Designing a minibinder for a mycobacterial phosphatidylethanolamine-binding protein

The target is phosphatidylethanolamine-binding protein from Mycobacterium: MQFSCKGANVAPPLTWSSPAGAAELALVVDDPDAVGGLYVHWIVTGIAPGSGSTADGQTPAGGHSVPNSGGRQGYFGPCPPAGTGTHHYRFTLYHLPVALQLPPGATGVQAAQAIAQAASGQARLVGTFEG

The starting binder is: DGLRTVEYNPKLIMKWFKKQGAKFEYELEVKYLDKNGKLKEYYFKIDENGKVKVYGVKEKDRKDVEKVLKKLSKRFGIDFEYELIYDSDYYYNQ

Folding the sequences together gives this model.
Amino acid sequence: MQFSCKGANVAPPLTWSSPAGAAELALVVDDPDAVGGLYVHWIVTGIAPGSGSTADGQTPAGGHSVPNSGGRQGYFGPCPPAGTGTHHYRFTLYHLPVALQLPPGATGVQAAQAIAQAASGQARLVGTFEG
Amino acid sequence: DGLRTVEYNPKLIMKWFKKQGAKFEYELEVKYLDKNGKLKEYYFKIDENGKVKVYGVKEKDRKDVEKVLKKLSKRFGIDFEYELIYDSDYYYNQ
């Protein structure tokens, strides 16, 4: 099987702002068009509330990675199998009013769902990639 | 300035998407506290050309939405073209 990897497999630079009232921010990068369903490429929790920015490959300040759908901590860029069509690669930043408490061992989709349920607001960037 | 929303500045990541040959769309939940203390919520979708669709708008809110668009335009350094999607159209055309 041949893959069509995009970019240098390095997290892109981000710039954001956030209103008061967050205990932390969380970032989820996912692809809902993956063959097996929603695939989570990166989960960062504990991001310092308020405004921030990152350079290429940087984890947001205060943040730490939760294992992704592949079981790895850290960013895994879009790498869809060739011939699988259009994939929507979503970068979602969440405003969390209460410190996040994940179920023990939560990773991938489970962690992303818990974050989305806890959030009081979000911003989402969607890139469309061809496999 | 009344804005009570988490938001990306899309400038750098737009360049990253373009470098990959990707199209992009920015989806944003906007919460705006007006001068009377009333919290208003809108949903913005911004495409790679700077065209904005604003959802959740009531006719009486037009001026407030235009203020929000000006604030975001200034924050992002992007001139927006926009279209307002009123609540009746939103529900009816879903």

Every structure and outcome here comes from computer prediction rather than measurement.

Problem: What verdict would you give the binder mutation Q20D?

Solution: Very unfavourable; predicted binding drops far below that of the parent, the best design so far. Gln20, in the first helix, rests against target Phe129, while the variant has no reliable placement. Shorter, charged aspartate probably suits this aromatic neighbour poorly.

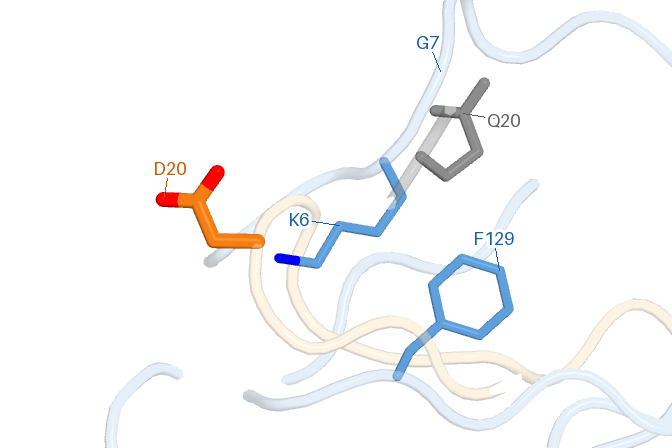
Q20D overlaid on the parent's pose near target Phe129, with the old side chain gray, the new one orange and target residues blue. Throughout, dashed lines are the polar contacts of just the one model drawn; the text counts only contacts that most of the models share.

Problem: Does I13K strengthen binding?

Solution: No, predicted binding gets much weaker. Ile13, in the same helix, packs against target Pro12 and Leu125. With lysine, no convincing complex emerges, probably because burying a charge in this nonpolar patch is costly.

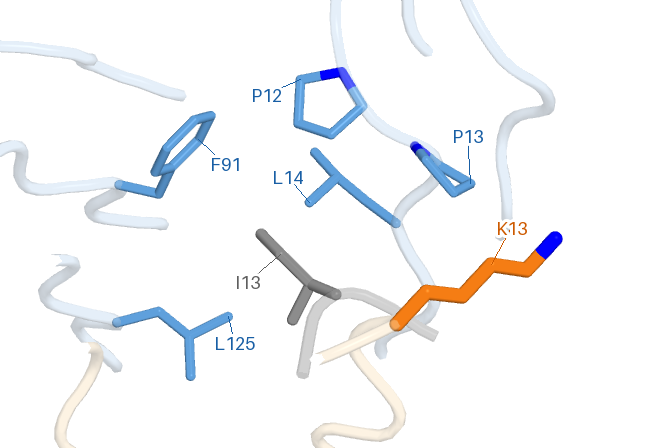
I13K overlaid on the parent's pose near target Pro12, Leu14 and Leu125.

Problem: Does R75Y make the binder stick better?

Solution: No, it makes predicted binding worse. Arg75, in the second helix, only grazes target Ser17. Tyrosine packs there and binder Tyr26 gains target Ala123, but binder Phe24 loses target Leu125, apparently a poor trade.

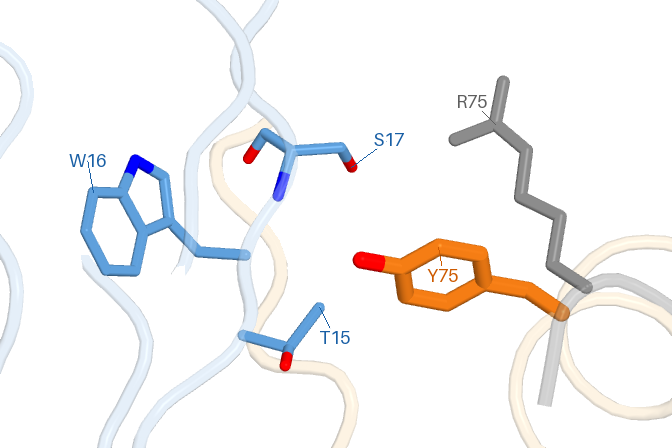
R75Y beside target Trp16 and Ser17.

Problem: Is the variant with E7H and F17R an improvement or a regression?

Solution: A large predicted regression, with no dependable pose. The parent's loop residue Glu7 forms a backbone hydrogen bond with target Ser17, and its helical Phe17 packs against target Phe91, Gly127 and Phe129. Putting a charge among those rings is a plausible cause, but neither mutation is tested alone.

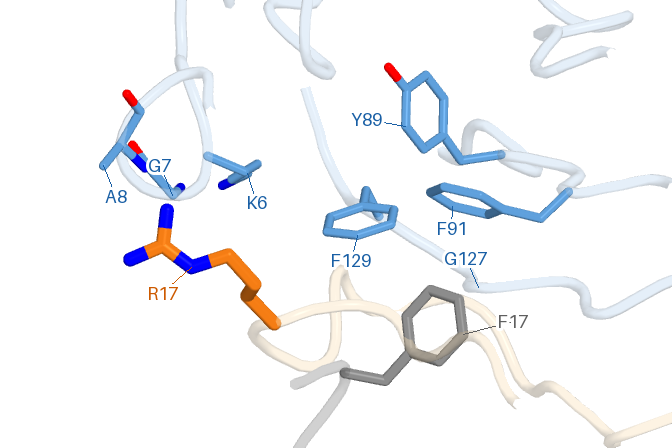
F17R overlaid on the parent's pose near target Phe91, Gly127 and Phe129.

Problem: What verdict would you give E7S?

Solution: Favourable; predicted binding goes up, and this becomes the parent. Serine keeps the backbone hydrogen bond to target Ser17, so the contacts do not explain the gain. A small side chain may simply fit this loop better.

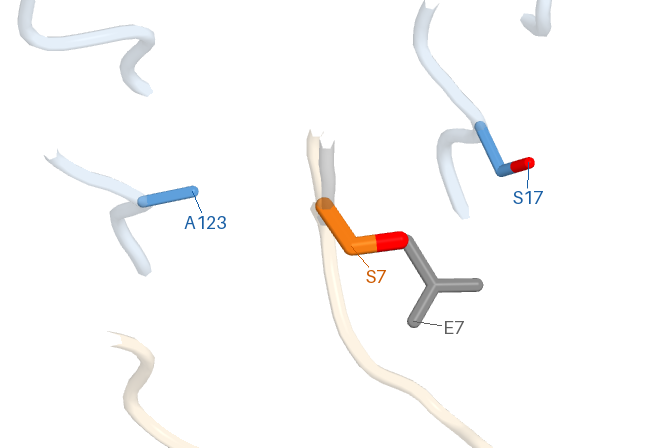
E7S near target Ser17 and Ala123.

Problem: Does S7Q strengthen binding?

Solution: No, predicted binding weakens. The bond to target Ser17 survives, but neighbouring binder Val6 loses target Gly121. Glutamine is uncharged yet about as long as glutamate, suggesting that size matters here.

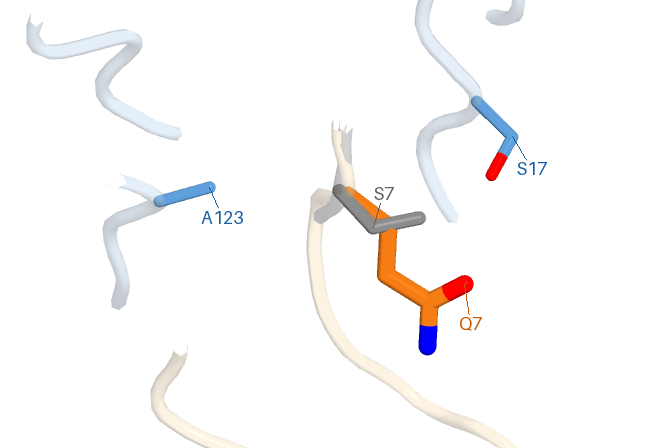
S7Q near target Ser17 and Ala123.

Problem: Does L12E make the binder stick better?

Solution: Yes, it improves predicted binding and is carried forward. Leu12, in the first helix, only brushes target Pro13, and glutamate has no lasting target contact. Elsewhere, binder Glu29 gains a backbone hydrogen bond to target Gln122. A largely exposed position may be better served by a charged residue.

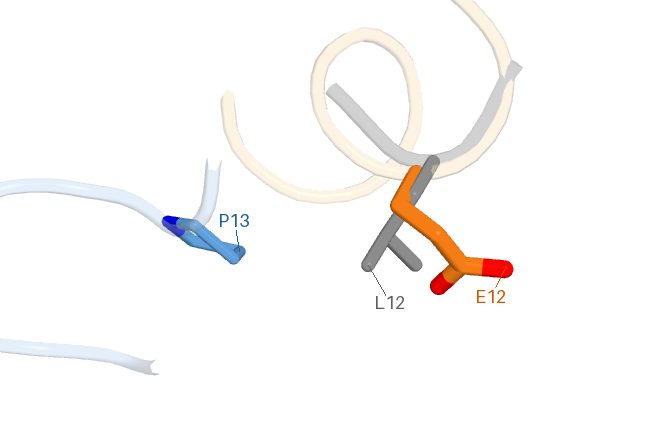
L12E near target Pro13.

Problem: Is E25K an improvement or a regression?

Solution: A predicted regression. Position 25, in the binder's first strand, pairs its backbone with target Val126. Lysine keeps that bond and adds packing there, but binder Glu29 loses its hold on target Gln122, and binder Val6 loses target Gly121. Those losses may outweigh the local gain.

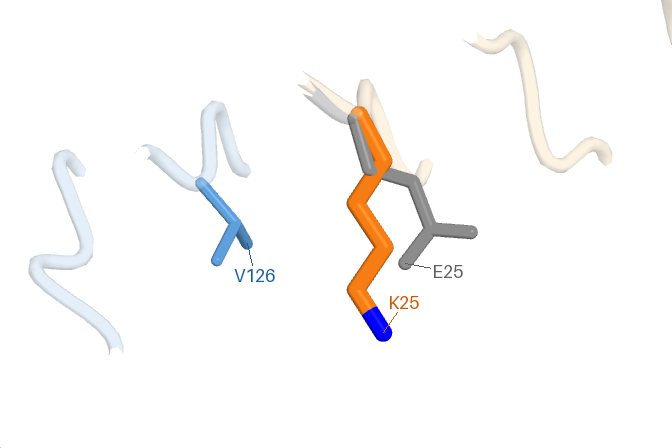
E25K beside target Val126.

Problem: What verdict would you give Y8T?

Solution: Unfavourable; predicted binding goes down. From the binder's loop, Tyr8 packs against target Leu14, Phe91, Leu93, Ala123, Arg124 and Leu125, and hydrogen-bonds to the backbone of Phe91 and Leu93. Threonine keeps only the packing on Leu93, and is probably too small to fill this pocket.

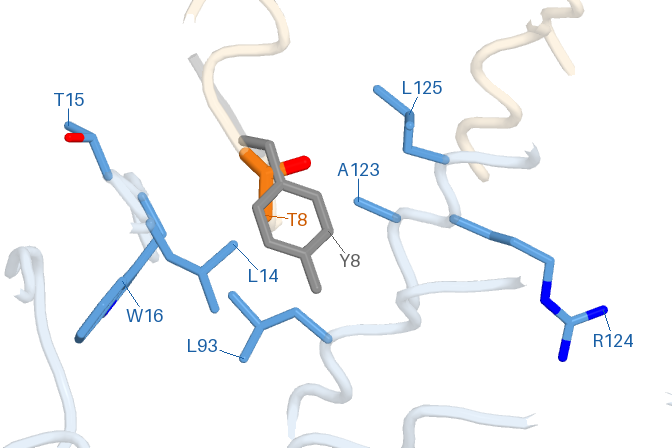
Y8T among target Leu14, Leu93, Ala123 and Leu125.

Problem: Do R4L and E25M together strengthen binding?

Solution: No, predicted binding gets much weaker, and the variant cannot be placed with confidence. The parent's loop residue Arg4 hardly reaches target Pro19, while its Glu25 pairs with target Val126 through backbone atoms that methionine also has. These contacts do not explain the drop or single out either mutation.

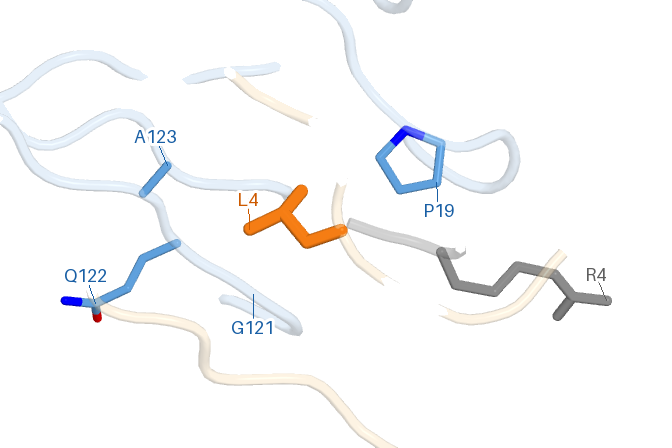
R4L near target Pro19 and Gln122.

Problem: Does S7E make the binder stick better?

Solution: No, it makes predicted binding worse. Restoring glutamate keeps the backbone bond to target Ser17 and even adds another hydrogen bond to it, but binder Tyr26 loses target Arg124. Again, the smaller side chain seems preferable.

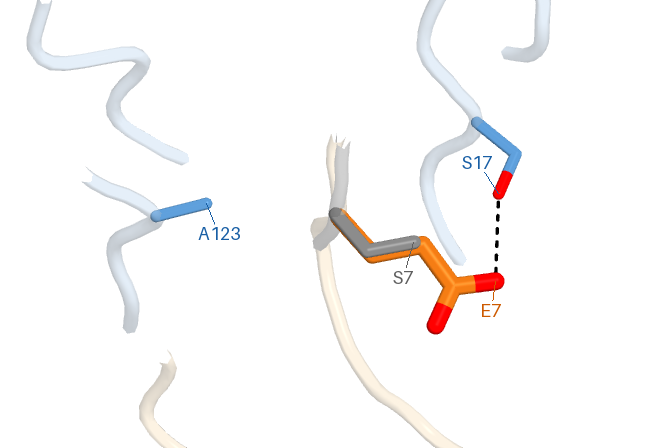
S7E near target Ser17 and Ala123.

Problem: Is the variant with Y8F and E25I an improvement or a regression?

Solution: A predicted improvement, and both mutations join the parent. Binder Phe8 gives up tyrosine's hydrogen bonds and its contact with target Arg124, but holds the rest of the pocket and adds target Thr92. Binder Ile25 keeps the backbone bond to target Val126. The first helix gains contacts with target Phe3, Leu14 and Val126, while binder Phe17 and Ala22 leave target Phe129. Phenylalanine may suit the greasy pocket, and isoleucine tends to favour strands, but the credit cannot be divided.

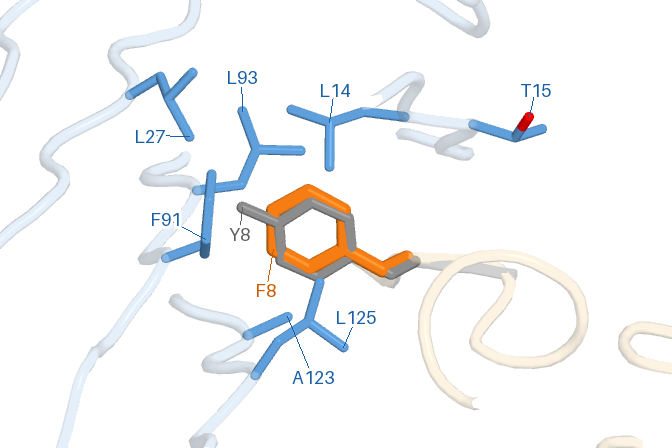
Y8F among target Leu14, Phe91, Leu93 and Leu125.

Problem: What verdict would you give P10V?

Solution: Very unfavourable; predicted binding falls sharply. Either residue only skims target Leu125. However, the binder's Trp16 shifts from target Phe3 to Phe129, and its Val6 and Phe8 lose target Gly121 and Thr92, respectively. Proline may set the start of the first helix, and so position the side chains around it.

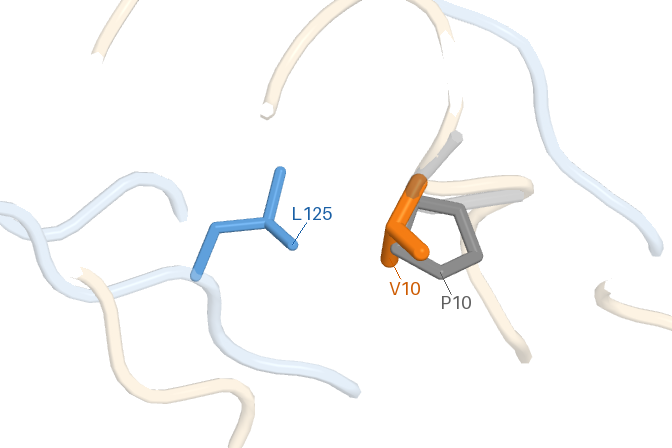
P10V near target Leu125.

Problem: Does F24R strengthen binding?

Solution: No, predicted binding gets much weaker. Phe24, in the first strand, packs on target Leu125, whereas arginine only grazes target Val126. Binder Trp16 and Gln20 also lose target Phe3. Despite new contacts elsewhere, a charged side chain seems a poor substitute for this ring.

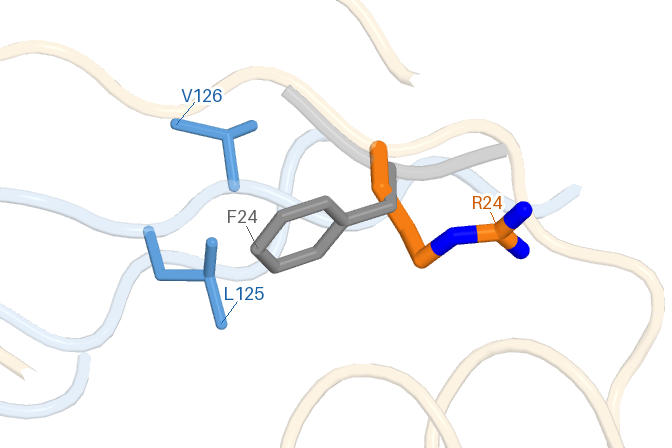
F24R beside target Leu125 and Val126.

Problem: Does I13M make the binder stick better?

Solution: No, predicted binding stays roughly where it was, so the parent keeps Ile13. Methionine retains target Pro12, Leu14 and Leu125 and adds Phe91, while the helix trades contacts with target Phe3 for ones with Phe129. Alongside I13K, this suggests that being nonpolar matters more here than exact shape.

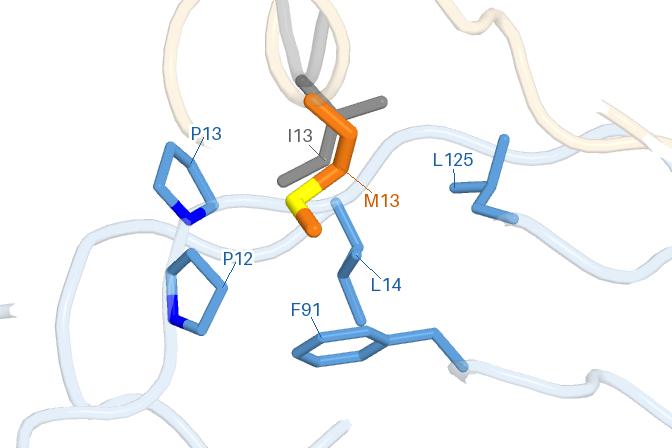
I13M among target Pro12, Leu14, Phe91 and Leu125.

Problem: Is the variant with W16T and Y26L an improvement or a regression?

Solution: A predicted regression. The binder's helical Trp16 spans target Phe3, Pro12, Tyr89 and Phe91, while threonine reaches just Phe3 and Pro13. In the binder's strand, Tyr26 packs on target Arg124 and Leu125, which leucine scarcely meets. Binder Ile13 also loses target Pro12 and Leu14. Removing either ring could contribute.

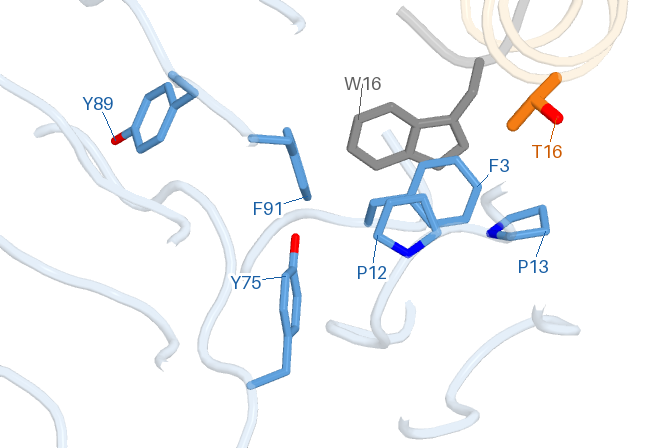
W16T near target Phe3, Pro12, Tyr89 and Phe91.

The best design carries E7S, Y8F, L12E and E25I. It has a confidently modelled interface and is predicted to bind far better than the start: DGLRTVSFNPKEIMKWFKKQGAKFIYELEVKYLDKNGKLKEYYFKIDENGKVKVYGVKEKDRKDVEKVLKKLSKRFGIDFEYELIYDSDYYYNQ

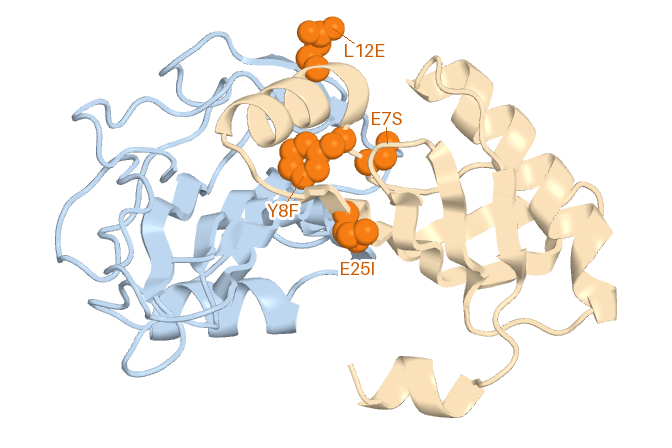
The final complex, with the target pale blue, the binder pale orange and side chains that differ from the start as orange spheres.

The predictions favour a binder that pairs backbones with this target while covering its hydrophobic face. Binder Lys23, Ile25 and Glu27 hydrogen-bond along target Thr128, Val126 and Arg124, and binder Ser7 and Asn9 pair with target Ser17 and Thr15. Between these edges, the favoured binder has an aromatic ring at position 8 near target Phe91 and Leu93, a nonpolar side chain at 13, and phenylalanine at 24 against target Leu125. Its Trp16, Phe17 and Tyr26 also look worth keeping, though they are only changed alongside other residues.

The predictions also favour small serine at binder position 7, proline at 10 and glutamate at the exposed position 12. They argue against charged replacements at 13, 20 and 24, lysine at 25, tyrosine at 75 and shrinking the ring at 8. An added local contact is no guarantee of better predicted binding, especially when contacts elsewhere are lost.